The target was a phenol hydroxylase subunit from Emcibacteraceae, or possibly one domain of it. Its binding site spanned several strands and the neighboring helices and loops, with a mix of hydrophobic and charged side chains.

Target sequence: MMGDLPLDERDRLIGFEKTATIIGIRRNRFIEFEFTVGAPELTVELVMPLAAFREFCELNHVRTVTTKADVKKDYEQLIWREGRGRDTLLSR

Starting minibinder, 84 residues: STEKELIQEKKELIVELLMSVIETIEKSDFMKKALKELEEDGDEDLFDLFSVKVKFPGSDDEVEFVFDEDFKEQLWEFMKSLRQ

Predicted complex (target, then binder):
């Protein structure tokens, strides 16, 4: 019944679950990920620095972030590096 | 309904998805900063790092958009081709 609103094309996307699957780390800085919207499975591949990736997930209400097993170590290392280097100057 | 109708609905949803992604990227100071830093460093692979790839279900076609001055034009032309 929520789809009865007669207004906005974005109503279709609001009702779908959004997920991000991290498939690579580029140049030890950039997150390569698949952004998937609901069923039908619509998927785009994006590459972003960590801060932009976090912002993207917030703004698009990404419910689930999954990391492929072969990327997990590199992703965790990136998060630790960024957190350690920023806790004295930046917090957001 | 028909396979054609399903494919058309998926194209429309892809257009909405791409527009949401573009708005997010255009508003992101982190993305703008990263692109500027790479450009200032003279990195030849700059545009290969920031791309949007779209794969259509039921098709072998894959479209890649690279972040440069022509990125918005490429995406706009792509979206117009989907609507025709």

All structures and binding effects here were computationally predicted rather than measured. Each design was built on the best design so far and compared with it. Residues belong to the binder unless marked as the target's.

## Design 1

E16→Y/K55→L changed a first-helix glutamate resting on target L13 and a first-strand lysine that grazed target T43. With this pair, predicted binding held about steady, so it was not kept. L55 lay against target T43 and made a backbone hydrogen bond to it, while Y16 found no lasting partner. The gain and loss may have canceled.

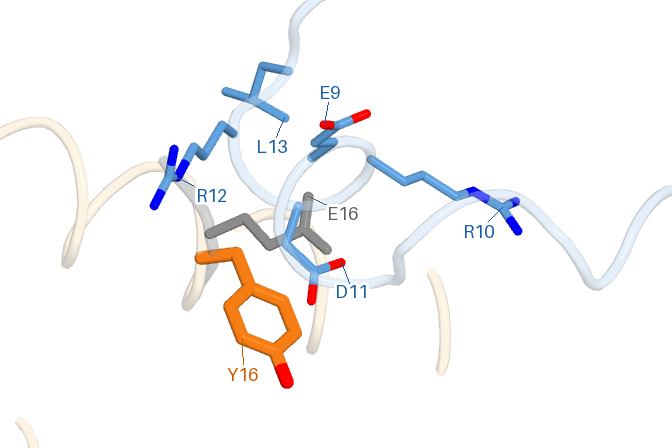
E16→Y near target E9, R12 and L13, with the old side chain gray, the new one orange and target residues blue. Only one of the repeated predictions is pictured each time, with dashes for its possible hydrogen bonds; the text follows the consensus of the predictions, so the two can differ.

## Design 2

In L38→D/K53→Y/V54→Q, the second-helix leucine had touched target F30. On the first strand, K53 had shared a backbone hydrogen bond with target E45, and V54 had brushed target T43 and V44. Introducing the three substitutions decreased predicted affinity. The binder could not be placed reliably, but a carboxylate facing an aromatic ring was one plausible cost.

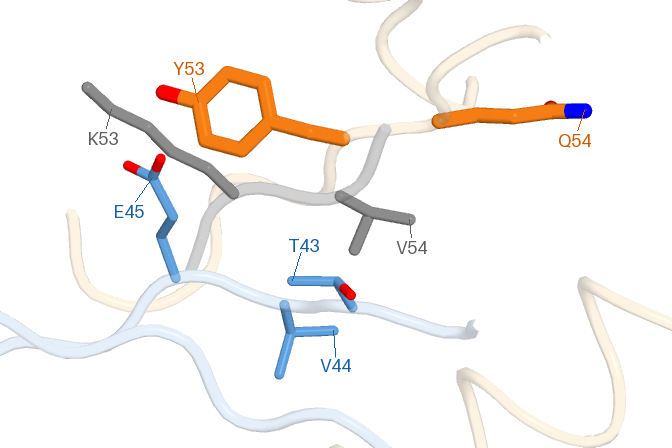
K53→Y/V54→Q overlaid on the earlier pose, beside target T43, V44 and E45.

## Design 3

L13→K/A34→Y/D43→W replaced a first-helix leucine lying on target F16 and L42, a second-helix alanine against target P49, and a loop aspartate paired with target R27. The set was a predicted loss for binding. No dependable binding mode emerged. Putting charge in a greasy patch, crowding the proline or removing the salt bridge could each have contributed.

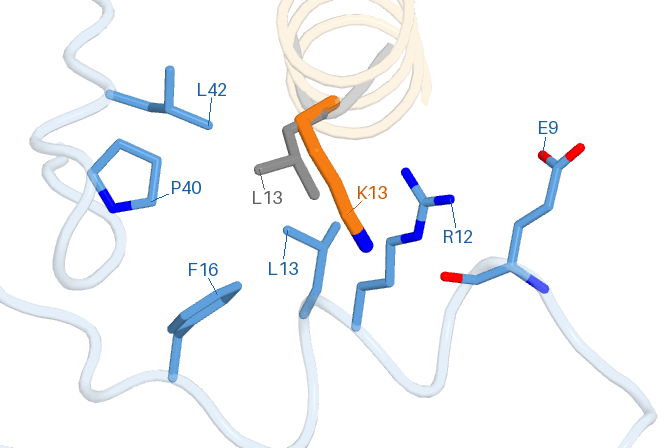
L13→K overlaid on the earlier pose, near target L13, F16 and L42.

## Design 4

S28→Y/F30→E altered the turn into the second helix, where S28 hydrogen-bonded to target E55 and F30 covered target A51 and A52. The prediction was that binding would weaken if both went in. The resulting geometry was uncertain, though the new glutamate may have repelled target E55 just as that residue lost its serine partner.

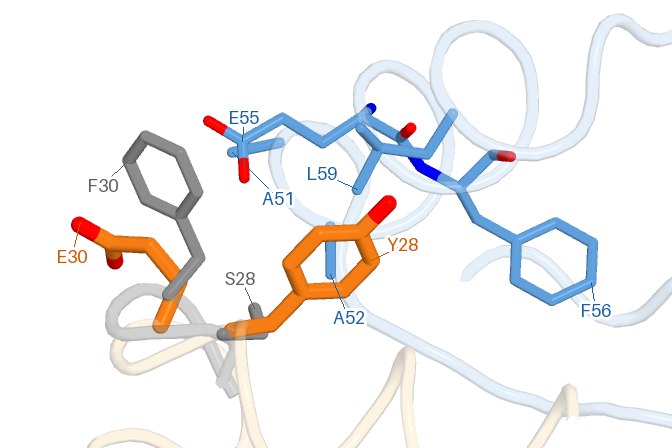
S28→Y/F30→E with target A51, A52 and E55.

## Design 5

L13→V/M31→V shortened two helical side chains. L13 had contacted target F16 and L42, and M31 had reached target M48, P49 and A52. In the model, the pair appeared to compromise binding, and the binder's placement became unclear. Valine is still hydrophobic, so its shorter reach and poorer fit to helices seemed the likelier problems.

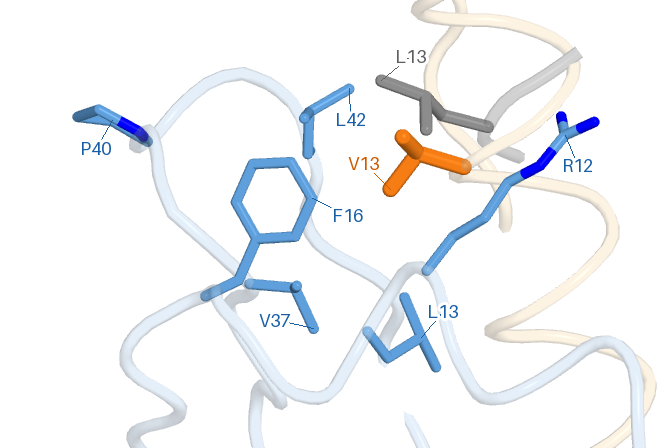
L13→V with target F16, V37 and L42.

## Design 6

E23→Y/I25→W/L38→F put aromatics into the first two helices. E23 had no regular partner, I25 touched target M48, and L38 touched target F30. The substitutions left the binder's predicted hold looser. Excess bulk was a possible cause, but the complex was too uncertain to show any particular clash.

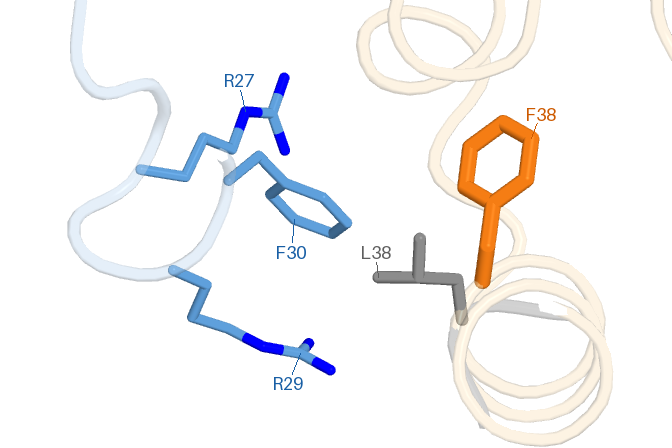
L38→F with target R27, R29 and F30.

## Design 7

I14→P/L17→Y/A34→Q changed three helical positions. I14 had leaned on target L42, L17 on target F35, V37, L42 and V44, and A34 on target P49. With these substitutions, computed binding weakened, and no trustworthy arrangement was found. Proline might have distorted the helix, or tyrosine's rigid ring and hydroxyl might have suited the nonpolar pocket poorly.

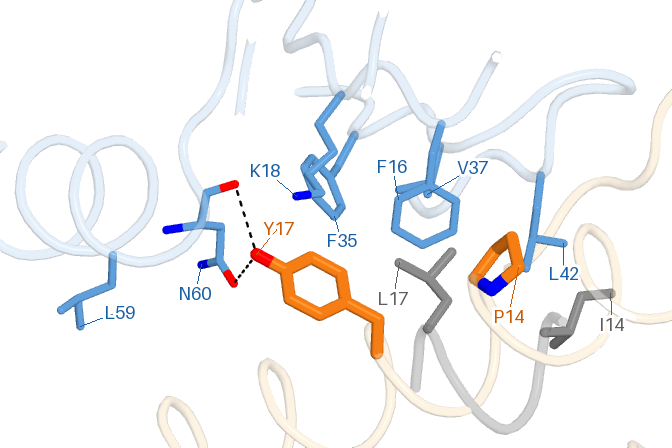
I14→P/L17→Y with target F16, F35, V37 and L42.

## Design 8

Before E12→R/E16→P/V52→A, E12 formed a salt bridge with target R12, E16 rested on target L13, and the strand residue V52 met target L46. Introducing the set left predicted affinity essentially unchanged, so the starting binder remained the best design so far. P16 nestled against target E9, R10 and L13. That may have offset the lost salt bridge, the faint contact left at position 52, and the packing lost by A34 and K53.

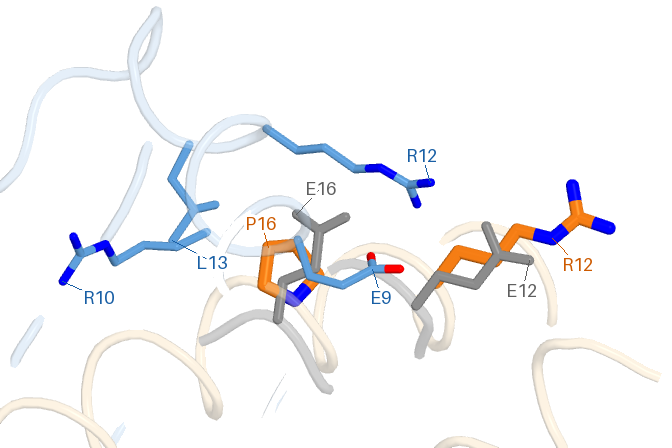
E12→R/E16→P with target E9, R10, R12 and L13.

## Design 9

L17→M/D45→E changed the leucine seated among target F35, V37, L42 and V44, and a loop aspartate paired with target R27. The pair was a large predicted gain for binding, and both substitutions were carried forward.

M17 kept leucine's partners and also reached target L13 and T43, while binder E45 preserved the salt bridge. Nearby, L13 gained contact with target V37, L18 with target V44 and K55 with target T43, although A34 left target P49. The longer, flexible methionine probably filled the pocket better, but neither substitution was tried alone.

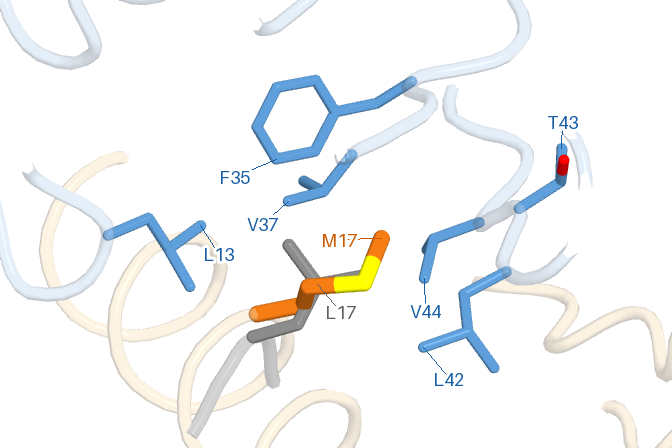
L17→M among target L13, F35, V37, L42, T43 and V44.

## Design 10

Next came S20→D/E23→Q/F56→Y. In the best design so far, S20 hydrogen-bonded to target N60, E23 now paired with target R12, and the loop residue F56 skimmed target E41. If these went in, binding was expected to weaken.

D20 made only glancing contacts, and neither Q23 nor Y56 engaged the target consistently. T24 picked up a hydrogen bond to target N60, but L13, L38 and L49 lost some packing. Giving up the original polar pairings along the first helix probably contributed.

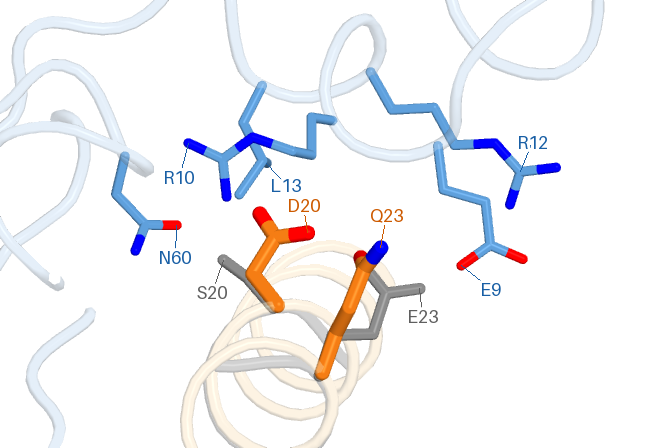
S20→D/E23→Q with target R10, R12, L13 and N60.

## Design 11

I14→L/E16→P/F30→A involved the isoleucine on target L42, the glutamate against target R12 and L13, and the phenylalanine over target A51 and A52. By the prediction, the combination appeared to boost binding, and it became the best design so far.

L14 still met target L42, P16 sat against target E9 and L13, and A30 fitted beside target P49 and A51. Salt bridges formed from E12 to target R12 and from E23 to target R10, and M19 reached target E9, though L13, M17 and M31 each shed some contact. The compact proline and alanine may have let the helices settle more favorably. Proline at 16 had also appeared in the neutral design 8, so it could not be credited alone.

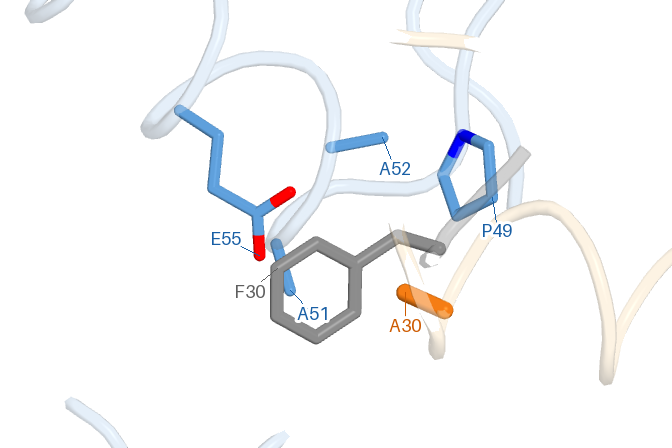
F30→A with target P49, A51, A52 and E55.

## Design 12

D43→E/F50→I lengthened a loop acid paired with target R27 and replaced the third-helix ring lying on target F30 and V47. This left the modelled hold looser than in design 11. E43 no longer held the arginine, I50 only grazed target V47, and L38 came off target F30. Both substitutions looked conservative, but length and shape apparently mattered here along with charge and hydrophobicity.

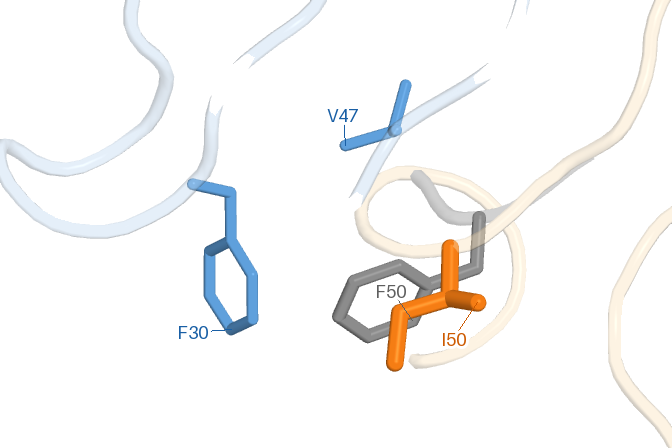
F50→I with target F30 and V47.

## Design 13

D29→E/F50→L/K53→R changed a second-helix aspartate with no stable partner, the same ring on target F30 and V47, and the strand lysine alongside target E45. With these three, predicted binding weakened.

The contacts did not explain it. L50 retained phenylalanine's partners, E29 stayed uninvolved, and R53 kept the backbone hydrogen bond while adding a salt bridge to target E45. Leucine may simply have covered the patch less fully.

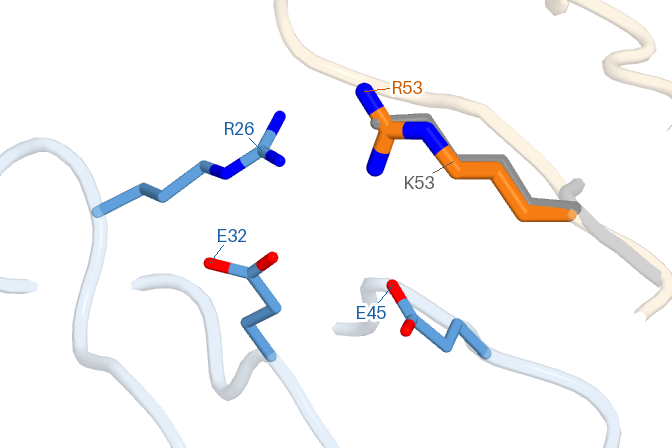
K53→R with target R26, E32 and E45.

## Design 14

F50→R/K55→I again replaced the ring on target F30 and V47, along with a lysine that by now lay on target T43 and formed salt bridges to target E34 and E45. Introducing the pair decreased computed affinity.

R50 made no persistent contact. I55 kept the packing and backbone hydrogen bond with target T43 but could not pair with the acids. A hydrophobic residue at 55 had been tolerated in design 1, perhaps because the lysine then had no salt bridges to lose.

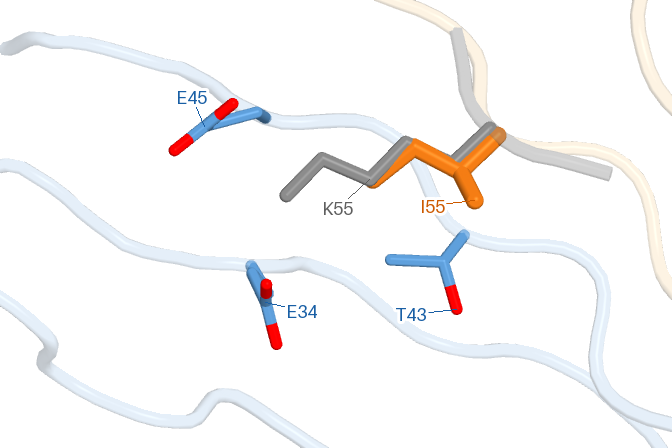
K55→I with target E34, T43 and E45.

## Design 15

E26→S/V54→S replaced a first-helix glutamate with no consistent target contact and a strand valine that just brushed target T43 and V44. The pair was a large predicted loss for binding.

Direct contacts at both positions were unchanged and offered no explanation. Elsewhere, some packing was gained, but E23 left target L59, T24 left target M48 and M31 left target P49. Glutamate favors helices and valine favors strands, so the serines may have undermined the binder's own fold.

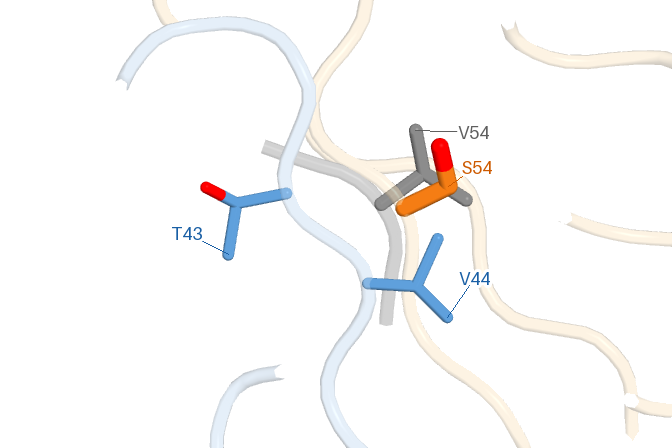
V54→S with target T43 and V44.

## Design 16

E12→K/S51→T reversed the charge facing target R12 and enlarged a loop serine that lightly touched target E45. If both were introduced, binding was predicted to stay about the same, and neither was kept. K12 only skimmed target R12, and T51 made marginal contact with target E45, L46 and V47. As in design 8, the E12 salt bridge seemed dispensable.

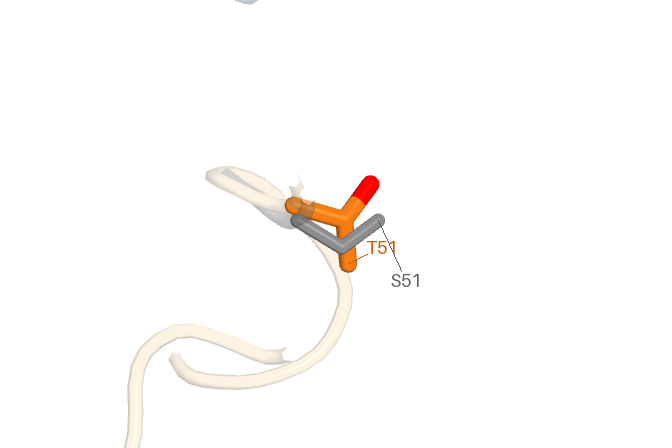
S51→T, with no target residue near enough to be drawn.

## What the predictions favored

Design 11 was the best overall, with far better predicted binding than the start and a confidently modelled interface. It carried I14→L/E16→P/L17→M/F30→A/D45→E.

Final sequence: STEKELIQEKKELLVPMLMSVIETIEKSDAMKKALKELEEDGDEELFDLFSVKVKFPGSDDEVEFVFDEDFKEQLWEFMKSLRQ

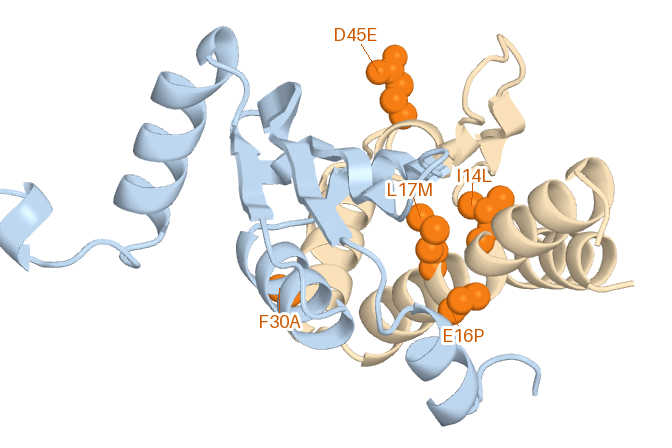
The whole final complex, with the target pale blue, the binder pale orange and side chains that differ from the start as orange spheres.

The predictions favored a hydrophobic face on the first helix, with L13, L14, M17, L18 and V21 covering the patch around target F35, V37, L42, V44 and L46. Flexible methionine at 17 and compact residues at 16 and 30 belonged to the improved designs, though each arrived with other substitutions. A second nonpolar cluster, L38, L49 and F50, covered the region of target F30 and V47, and every design that replaced the aromatic ring at 50 fared worse.

Around those patches, the favored binder paired its strand backbone with target T43 and E45 and offered K55 to target E34 and E45. It presented acids at 23, 37, 43 and 45 to target arginines, and small serines at 20 and 28 to target N60 and E55, respectively. The charge at 12 seemed to matter little.

Judging from the combined substitutions, the things to avoid were charged or shortened side chains in the hydrophobic patches, extra aromatic bulk at 17, 25, 34 or 38, and polar replacements for V54, which may have supported the interface while hardly touching the target.